# Designing an antibody Fv against a Comamonadaceae glutathione peroxidase

This site on glutathione peroxidase from Comamonadaceae mixes nonpolar side chains with charges of both signs. The chemical problem is that burying nonpolar surface is generally favorable, while taking water away from a charge is costly unless a partner replaces it.

Target sequence, possibly a single domain: MTNTTERPALPDHLSIDPRSPHHVAAVFEHDIGIRFNDKERMDVEEYCVSEGWIKVPAGKTVDRKGKPLLIKLKGKVEAFYR

Starting Fv: VH: QVQLKQSDAELVKPGASVKISCKASGYTFTYAKVHWVKQKPEQGLDWIGYIRLHNGKTKYNEKFKDKVTLTADKSSSTASMHLNSLTSEDSAVYFCKRTQFFGEYWGQGTTLTVSS VL: DILMTQSHKFMSTSVGDRVSITCKASQDIDNRLAWYQQKPGRSPKVLIYSASNRLTGVPDRFTGSGSGTDFTLTISNVQSEDLTDYFCQQYYSKPLTFGVGTKLELK

The predicted pose of the binder on its target:
């Protein structure tokens, strides 16, 4: 019995936004962690490992649908299942 | 900022059922998990289980499987925990907690007192 | 189920001291351990994930270490607001399980 054989590989580029072409619903059935510059972050909404960036909320600002405005931070990105 | 508001404290008689709710306000991520945790003063914390808001999928601690039912209403961002057949052993503070990769947020706790 | 053991229910310290709180898992949990702080009448607050990763907003005086079965939360330069409860939680496997806690109190 192992959880790793039942979990799809984490994509290089992933977004929590269901409208994004980078949204992969199957991976969100599992707990995902993101390290950025070797520190775990709990506010990541989109990442790309090969291009080395994450997108995170820009403070408390939201759009008309309540979605936070995002900023891109460049650095080392690691994605993993917890 | 996401805030979780739990329903008020309950005083109930043995054998009754109770429903404790947990409503999120502010920004809400659709794939969030809502965990439930039981805390008794001398026994520490027990993980009850979780429910995913978007599809209602649950995972239960076997210890609570026959005691607890978890439900979720995505449109109101509300998760609920139903406890049946209450006994004095169910008296505790119950917390909801939302987790996803943009944060961990806790409700304020709901005190349940089961007294004859 | 994985048993999480905190060998000291109480620890006495003074403001400015360094204190270490231990947590032992009944089996290898890799680094899948979180540390929580809980003040009286409040909900728990996570300080550390992955055994050693401090969350944003947690003071540098909190340090987590260990892997496998033996884990330590170290508080350097203890402040008066740190005199409260700390517990570990494993998330290696379900059911998720917690240590019973260590209360840090004034000497």
């Amino acid at each position: 019995m192992t959880n790793t054989t039942e979990r799809p590989a984490l994509p290089d580029h992933l977004s929590i936004d269901p409208r994004s072409p980078h949204h992969v619903a199957a991976v969100f059935e599992h707990d995902i962690g993101i390290r950025f510059n070797d520190k775990e972050r709990m506010d990541v909404e989109e990442y790309c490992v090969s291009e080395g960036w994450i997108k995170v909320p820009a403070g408390k600002t939201v759009d008309r649908k309540g979605k936070p405005l995002l900023i891109k931070l460049k650095g080392k990105v690691e994605a993993f299942y917890r | 900022q996401v805030q979780l508001k739990q329903s008020d404290a309950e005083l109930v008689k043995p054998g009754a059922s109770v429903k404790i709710s947990c409503k999120a306000s502010g920004y809400t991520f659709t794939y969030a998990k809502v965990h439930w945790v039981k805390q008794k003063p001398e026994q520490g914390l027990d993980w009850i289980g979780y429910i995913r808001l978007h599809n209602g999928k649950t995972k239960y601690n076997e210890k609570f499987k026959d005691k607890v039912t978890l439900t979720a209403d995505k449109s109101s961002s509300t998760a609920s925990m139903h406890l049946n057949s209450l006994t004095s052993e169910d008296s505790a503070v119950y917390f909801c907690k939302r987790t996803q990769f943009f944060g961990e947020y806790w409700g304020q706790g709901t005190t349940l007192t089961v007294s004859s | 189920d994985i048993l999480m053991t905190q060998s000291h229910k109480f620890m006495s310290t003074s403001v400015g001291d360094r204190v270490s709180i231990t947590c032992k898992a009944s089996q290898d949990i890799d680094n899948r351990l979180a540390w929580y702080q809980q003040k009286p009448g409040r909900s728990p607050k996570v300080l550390i994930y992955s055994a050693s990763n401090r969350l944003t907003g947690v003071p540098d005086r909190f340090t987590g270490s260990g892997s496998g079965t033996d884990f330590t939360l170290t508080i350097s330069n203890v402040q008066s607001e740190d005199l409260t409860d700390y517990f570990c939680q494993q998330y290696y496997s379900k059911p998720l399980t917690f240590g019973v806690g260590t209360k840090l109190e004034l000497k």

All structures and binding outcomes here are computed by a model rather than measured. Numbering is sequential along each chain, with binder residues marked VH or VL and target residues left unmarked. Each variant is built on and compared with the best design so far, and its edits are kept only if it comes out ahead.

## Variant 1

VH Y31F + VH K57I leaves the prediction about level. VH F31 keeps the tyrosine's contact with H23 and adds P18 and A25, while VH I57 gives up a salt bridge to E29. The effects may be small or may cancel.

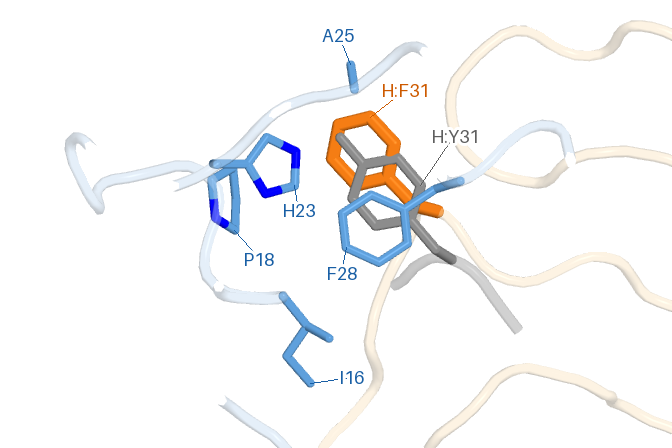
VH Y31F near H23, P18 and A25, with the old side chain gray, the new one orange and target residues blue. Dashes in these pictures mark polar contacts in a single prediction; the text follows the consensus of the predictions, so the two can differ.

## Variant 2

VH F29V + VH Y31W is expected to make little difference. VH F29 rests against I16 and F28, whereas the smaller valine only grazes I16. VH W31 extends beyond H23 to P18 and F28, perhaps replacing the lost nonpolar contact.

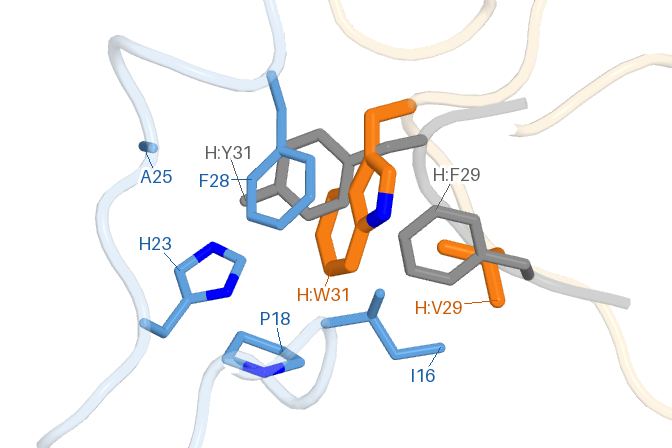
VH F29V + VH Y31W with I16, P18, H23 and F28.

## Variant 3

VH R52K + VH F102Y ties with the best design so far. VH K52 retains the E29 salt bridge but loses arginine's hydrogen bonds to the backbone of F28 and E29. VH Y102 lies against M42 and V44 instead of E45.

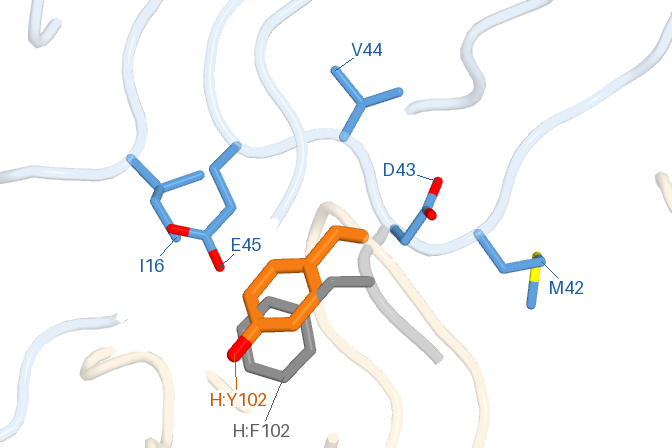
VH F102Y with M42, V44 and E45.

## Variant 4

The prediction hardly moves with VH K57Y + VL Y49R. The salt bridge from VH K57 to E29 disappears again, suggesting that it is dispensable. VL R49 touches R82 as the tyrosine does, but brings two positive charges together.

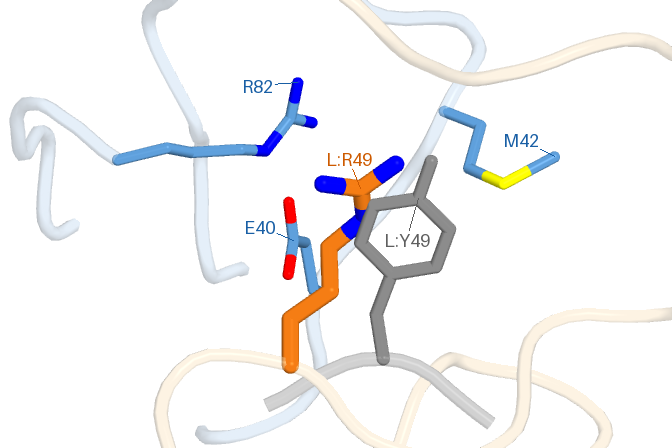
VL Y49R with E40, M42 and R82.

## Variant 5

VL R32K + VL R54Q is expected to give a stronger binder, and both edits are kept. VL K32 lets go of R82. VL R54 places a positive charge beside K39, whereas neutral VL Q54 hydrogen-bonds to that lysine and pairs backbone to backbone with E40. Relief of repulsion is a plausible explanation, though neither edit is tested alone.

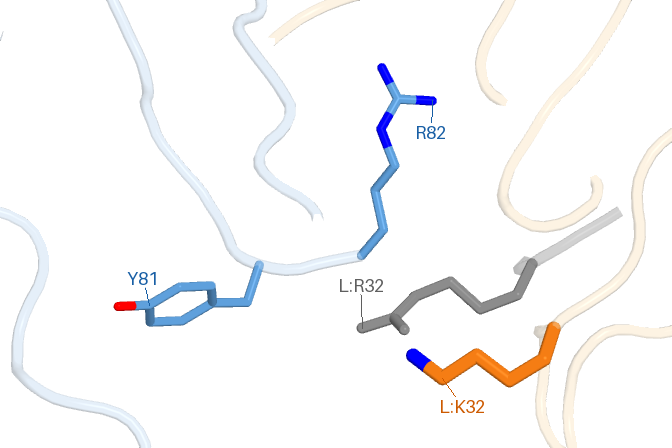
VL R32K with Y81 and R82.

## Variant 6

VH Y31F + VL Y49E is about equal by the score. Either ring at VH 31 contacts F28. VL E49 forms a salt bridge with R82 but also sits near E40, so repulsion may offset attraction.

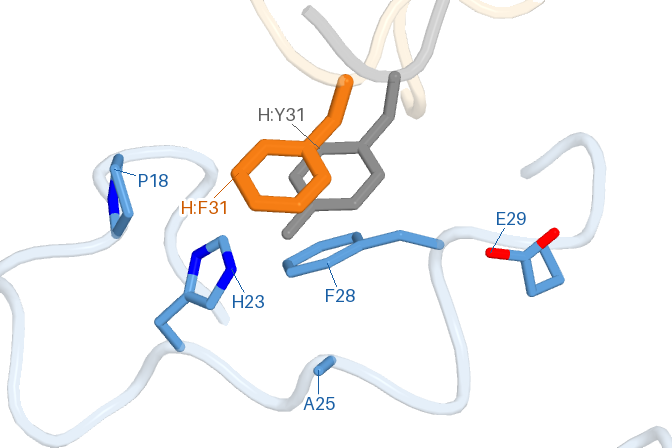
VH Y31F with P18, H23 and F28.

## Variant 7

No clear change is predicted for VH F29Y + VL N53E. VH Y29 keeps I16, trades F28 for D17 and P18, and hydrogen-bonds to E45. VL E53 gains a salt bridge to R35, but staying against acidic E40 may cancel the benefit.

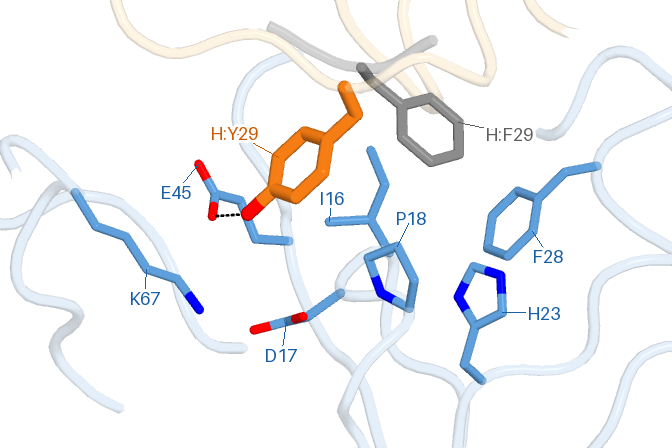
VH F29Y with I16, D17, P18, F28 and E45.

## Variant 8

VL L55K + VL T56Q comes out neither ahead nor behind. VL K55 keeps leucine's contact with M42 but leaves E40. VL Q56 loses threonine's additional hydrogen bond to the E40 backbone and meets R41, while the backbone pairing with E40 persists.

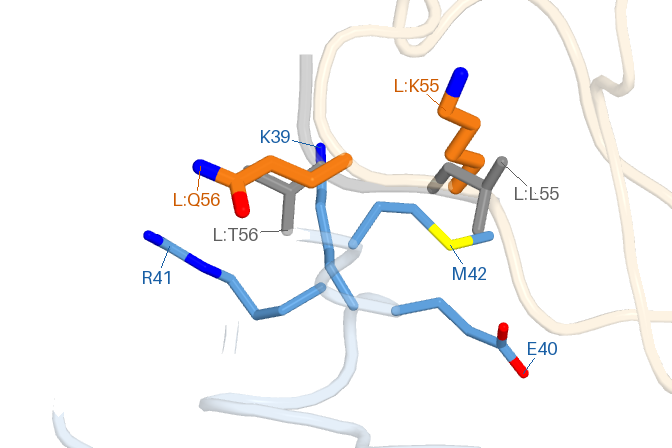
VL L55K + VL T56Q with E40, R41 and M42.

## Variant 9

VH Y27D + VH G103L is expected to hurt. Before the edits, VH Y27 lies on K67 and P68, and VH G103 just brushes M42. The variant cannot be placed reliably on the target, so lost aromatic packing and crowding by leucine are only guesses.

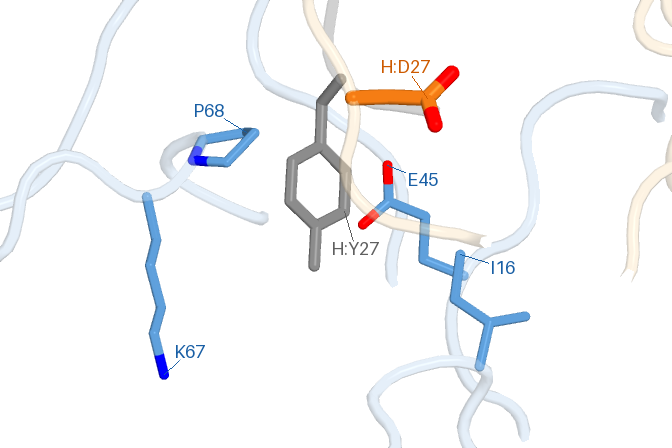
VH Y27D with E45, K67 and P68.

## Variant 10

VH T30E + VH F101M comes out ahead in the prediction and becomes the best design so far. VH E30 grazes P18, where threonine has no lasting contact. VH M101 keeps the ring's contacts with I16 and F28 but loses I32. These contacts do not explain the gain.

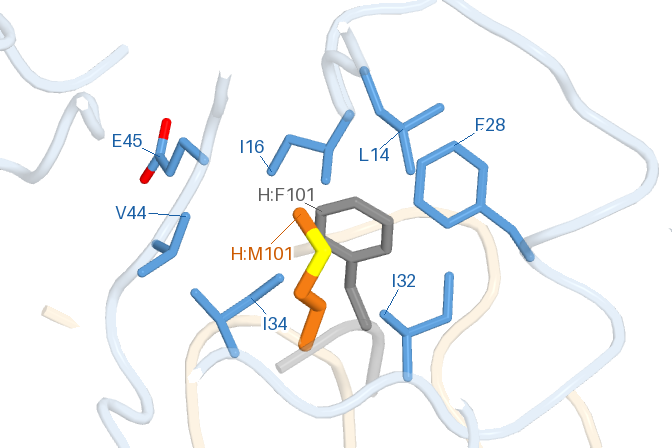
VH F101M with I16, F28 and I32.

## Variant 11

With VH F29Y + VH M101G, the Fv is expected to be a much stronger binder, and both edits carry forward. VH Y29 keeps I16 and F28, adds P18 and H23, and hydrogen-bonds to H23. VH G101 only skims the surface that methionine covers, while neighboring VH F102 now reaches L14. Removing a side chain may let that ring settle into the nonpolar patch, although the edits are not separated here.

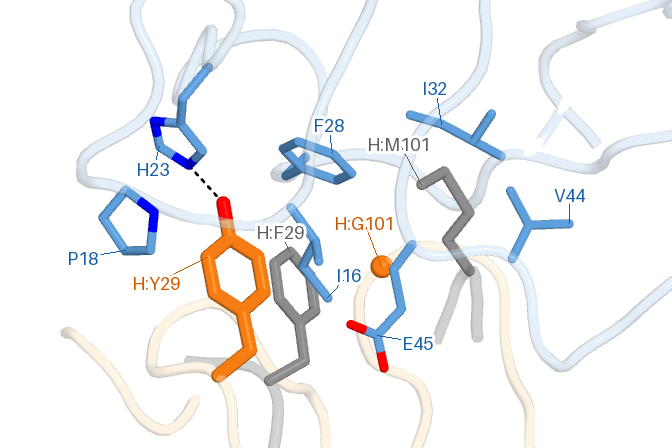
VH F29Y + VH M101G with I16, P18, H23 and F28.

## Variant 12

VH Y29F + VL N53S is expected to bind about as well. Without the hydroxyl, VH F29 loses the H23 hydrogen bond and touches only I16. VL S53 hydrogen-bonds to R35 instead of E40, which VL S50 picks up. The bond to H23 therefore seems inessential.

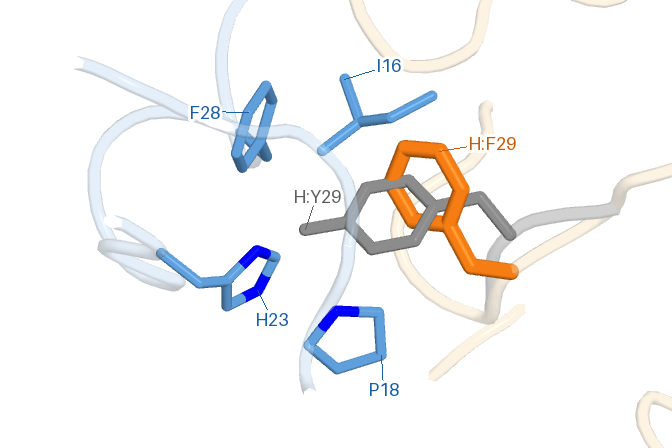
VH Y29F with I16, P18, H23 and F28.

## Variant 13

VH F102L + VL L55M falls far behind in the prediction. VH F102 spans L14, F28, I32, I34, V44, E45 and Y47, but leucine reaches only I32, I34 and V44. VH Y29 also loses H23. Since VL M55 preserves the contacts with E40 and M42, poorer filling of the nonpolar patch is the likelier, though unproven, cause.

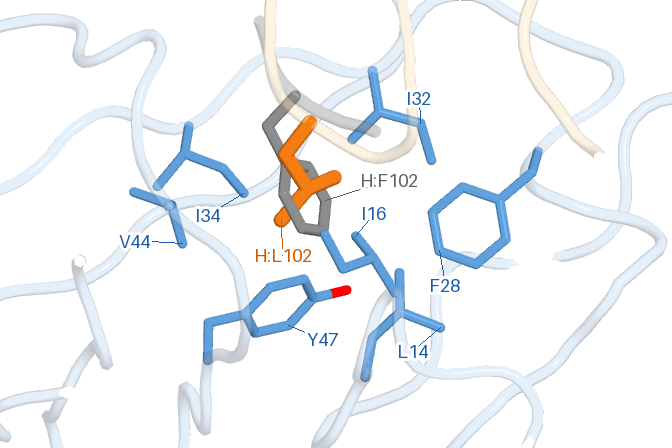
VH F102L with L14, F28, I32, I34, V44 and Y47.

## Variant 14

By the score, VH Y27M + VL T56W changes little. VH M27 holds P68 but releases E45 and K67. VL W56 loses threonine's extra hydrogen bond yet keeps the R41 contact and the backbone pairing with E40, which seems indifferent to the side chain.

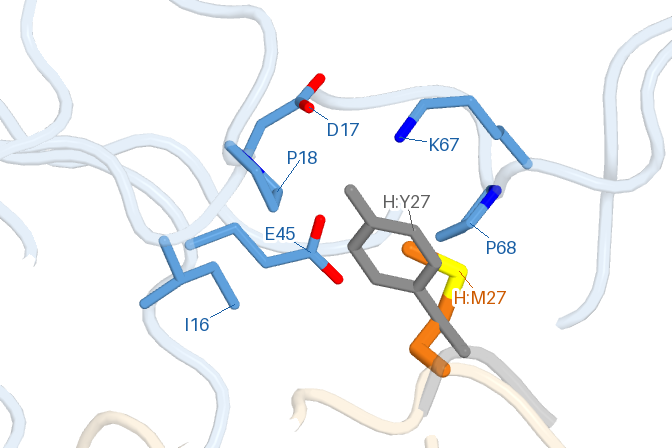
VH Y27M with E45, K67 and P68.

## Variant 15

A much weaker binder is expected from VH Y27D + VH G103Y. VH D27 keeps P68, loses K67 and puts a negative charge near E45. VH Y103 makes contacts that glycine lacks, lying along M42, D43 and V44 and hydrogen-bonding to the backbone of the latter two, while VH F102 loses E45. Repulsion, a displaced loop or both may outweigh the added contacts.

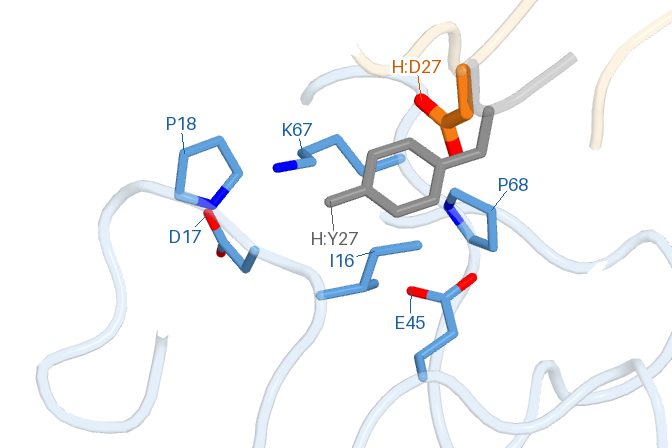
VH Y27D with I16, E45, K67 and P68.

## Variant 16

VL S50G + VL L55N is far inferior by the score. VL G50 loses serine's faint contacts with E40 and F80, VL N55 keeps M42 but leaves E40, and VL N53 no longer hydrogen-bonds to E40. A broad loosening around E40 may be responsible. The contact lost at VL 55 seems insufficient by itself, since variant 8 tolerates that loss.

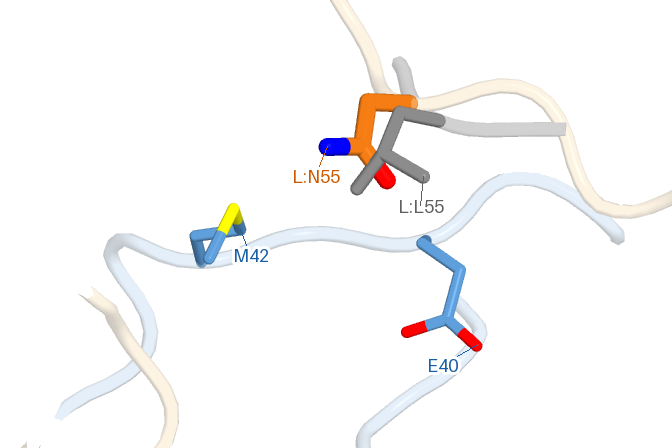
VL L55N with E40 and M42.

## Variant 17

VH Y29F + VH G101E is expected to hurt badly. VH F29 loses the tyrosine's hold on I16, P18, H23 and F28, and VH E101 presses against I16, which glycine only brushes. Variant 12 tolerates VH Y29F, so suspicion falls on placing a charge against nonpolar surface, or on the combination.

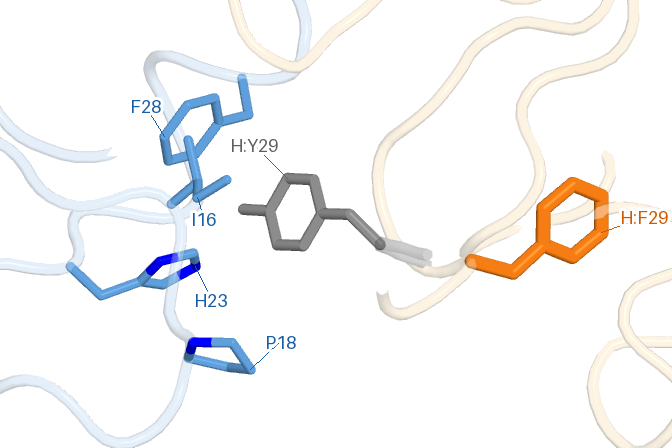
VH Y29F with I16, P18, H23 and F28.

## Variant 18

VH H54K + VL N53W is superior by the score, and both edits stay. VH K54 loses histidine's hydrogen bond to E29. VL W53 gives up asparagine's bond to E40 but covers D38 as well as R35 and E40. Elsewhere, VH Y29 leaves H23 and VH Y31 hydrogen-bonds to the I16 backbone. The broad indole or the shifted VH loop may repay the lost bonds, but neither edit can be credited alone.

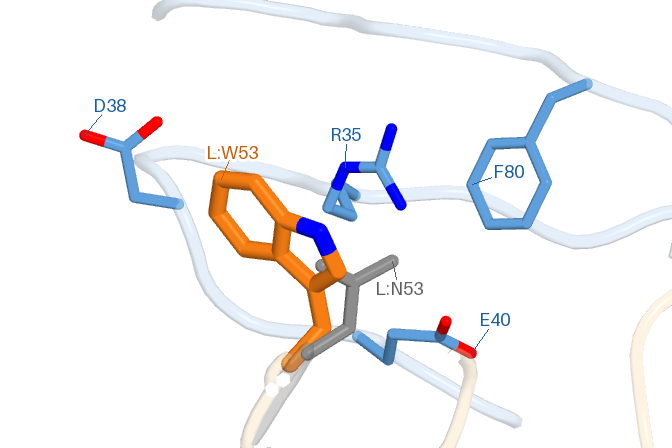
VL N53W with R35, D38, E40 and F80.

## The resulting design and what the target favors

Variant 18 is the best overall, with a confidently modelled interface and far stronger predicted binding than the start. It carries VH F29Y + T30E + H54K + F101G and VL R32K + N53W + R54Q.

Final Fv: VH: QVQLKQSDAELVKPGASVKISCKASGYTYEYAKVHWVKQKPEQGLDWIGYIRLKNGKTKYNEKFKDKVTLTADKSSSTASMHLNSLTSEDSAVYFCKRTQGFGEYWGQGTTLTVSS VL: DILMTQSHKFMSTSVGDRVSITCKASQDIDNKLAWYQQKPGRSPKVLIYSASWQLTGVPDRFTGSGSGTDFTLTISNVQSEDLTDYFCQQYYSKPLTFGVGTKLELK

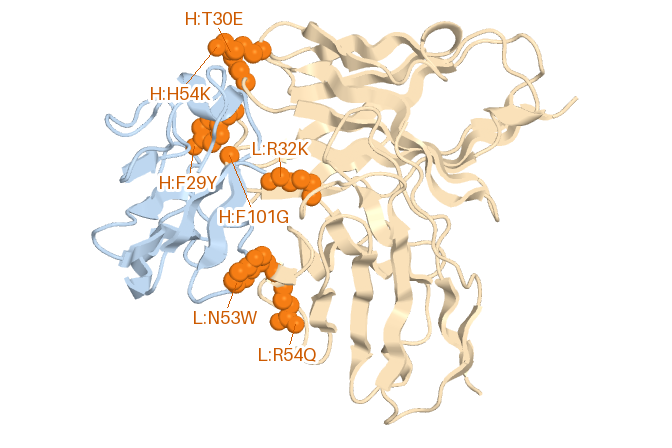
The whole final complex, with the target pale blue, the binder pale orange and side chains that differ from the start as orange spheres.

On VH, the predictions favor an aromatic ring at position 102, where phenylalanine covers L14, I16, F28, I32, I34, V44 and Y47, with glycines on either side. Tyrosines at VH 29 and VH 31 cover the area around I16 and P18, and VH Y27 lies on K67 and P68, although these positions tolerate some other uncharged side chains. VH K33 and VH R52 supply basic partners for D31 and E29.

On VL, they favor close contact around E40: a broad ring at position 53, a neutral hydrogen-bonding side chain at 54 beside K39, leucine at 55 against M42, and backbone hydrogen bonds from 54 and 56.

The changes to avoid, each seen only alongside another edit, are an acid at VH 27 or VH 101, leucine at VH 102, bulk at VH 103, and VL S50G combined with VL L55N. Variants that add salt bridges beside E40 bring no predicted gain, so a new charge is best judged against all of its neighbors.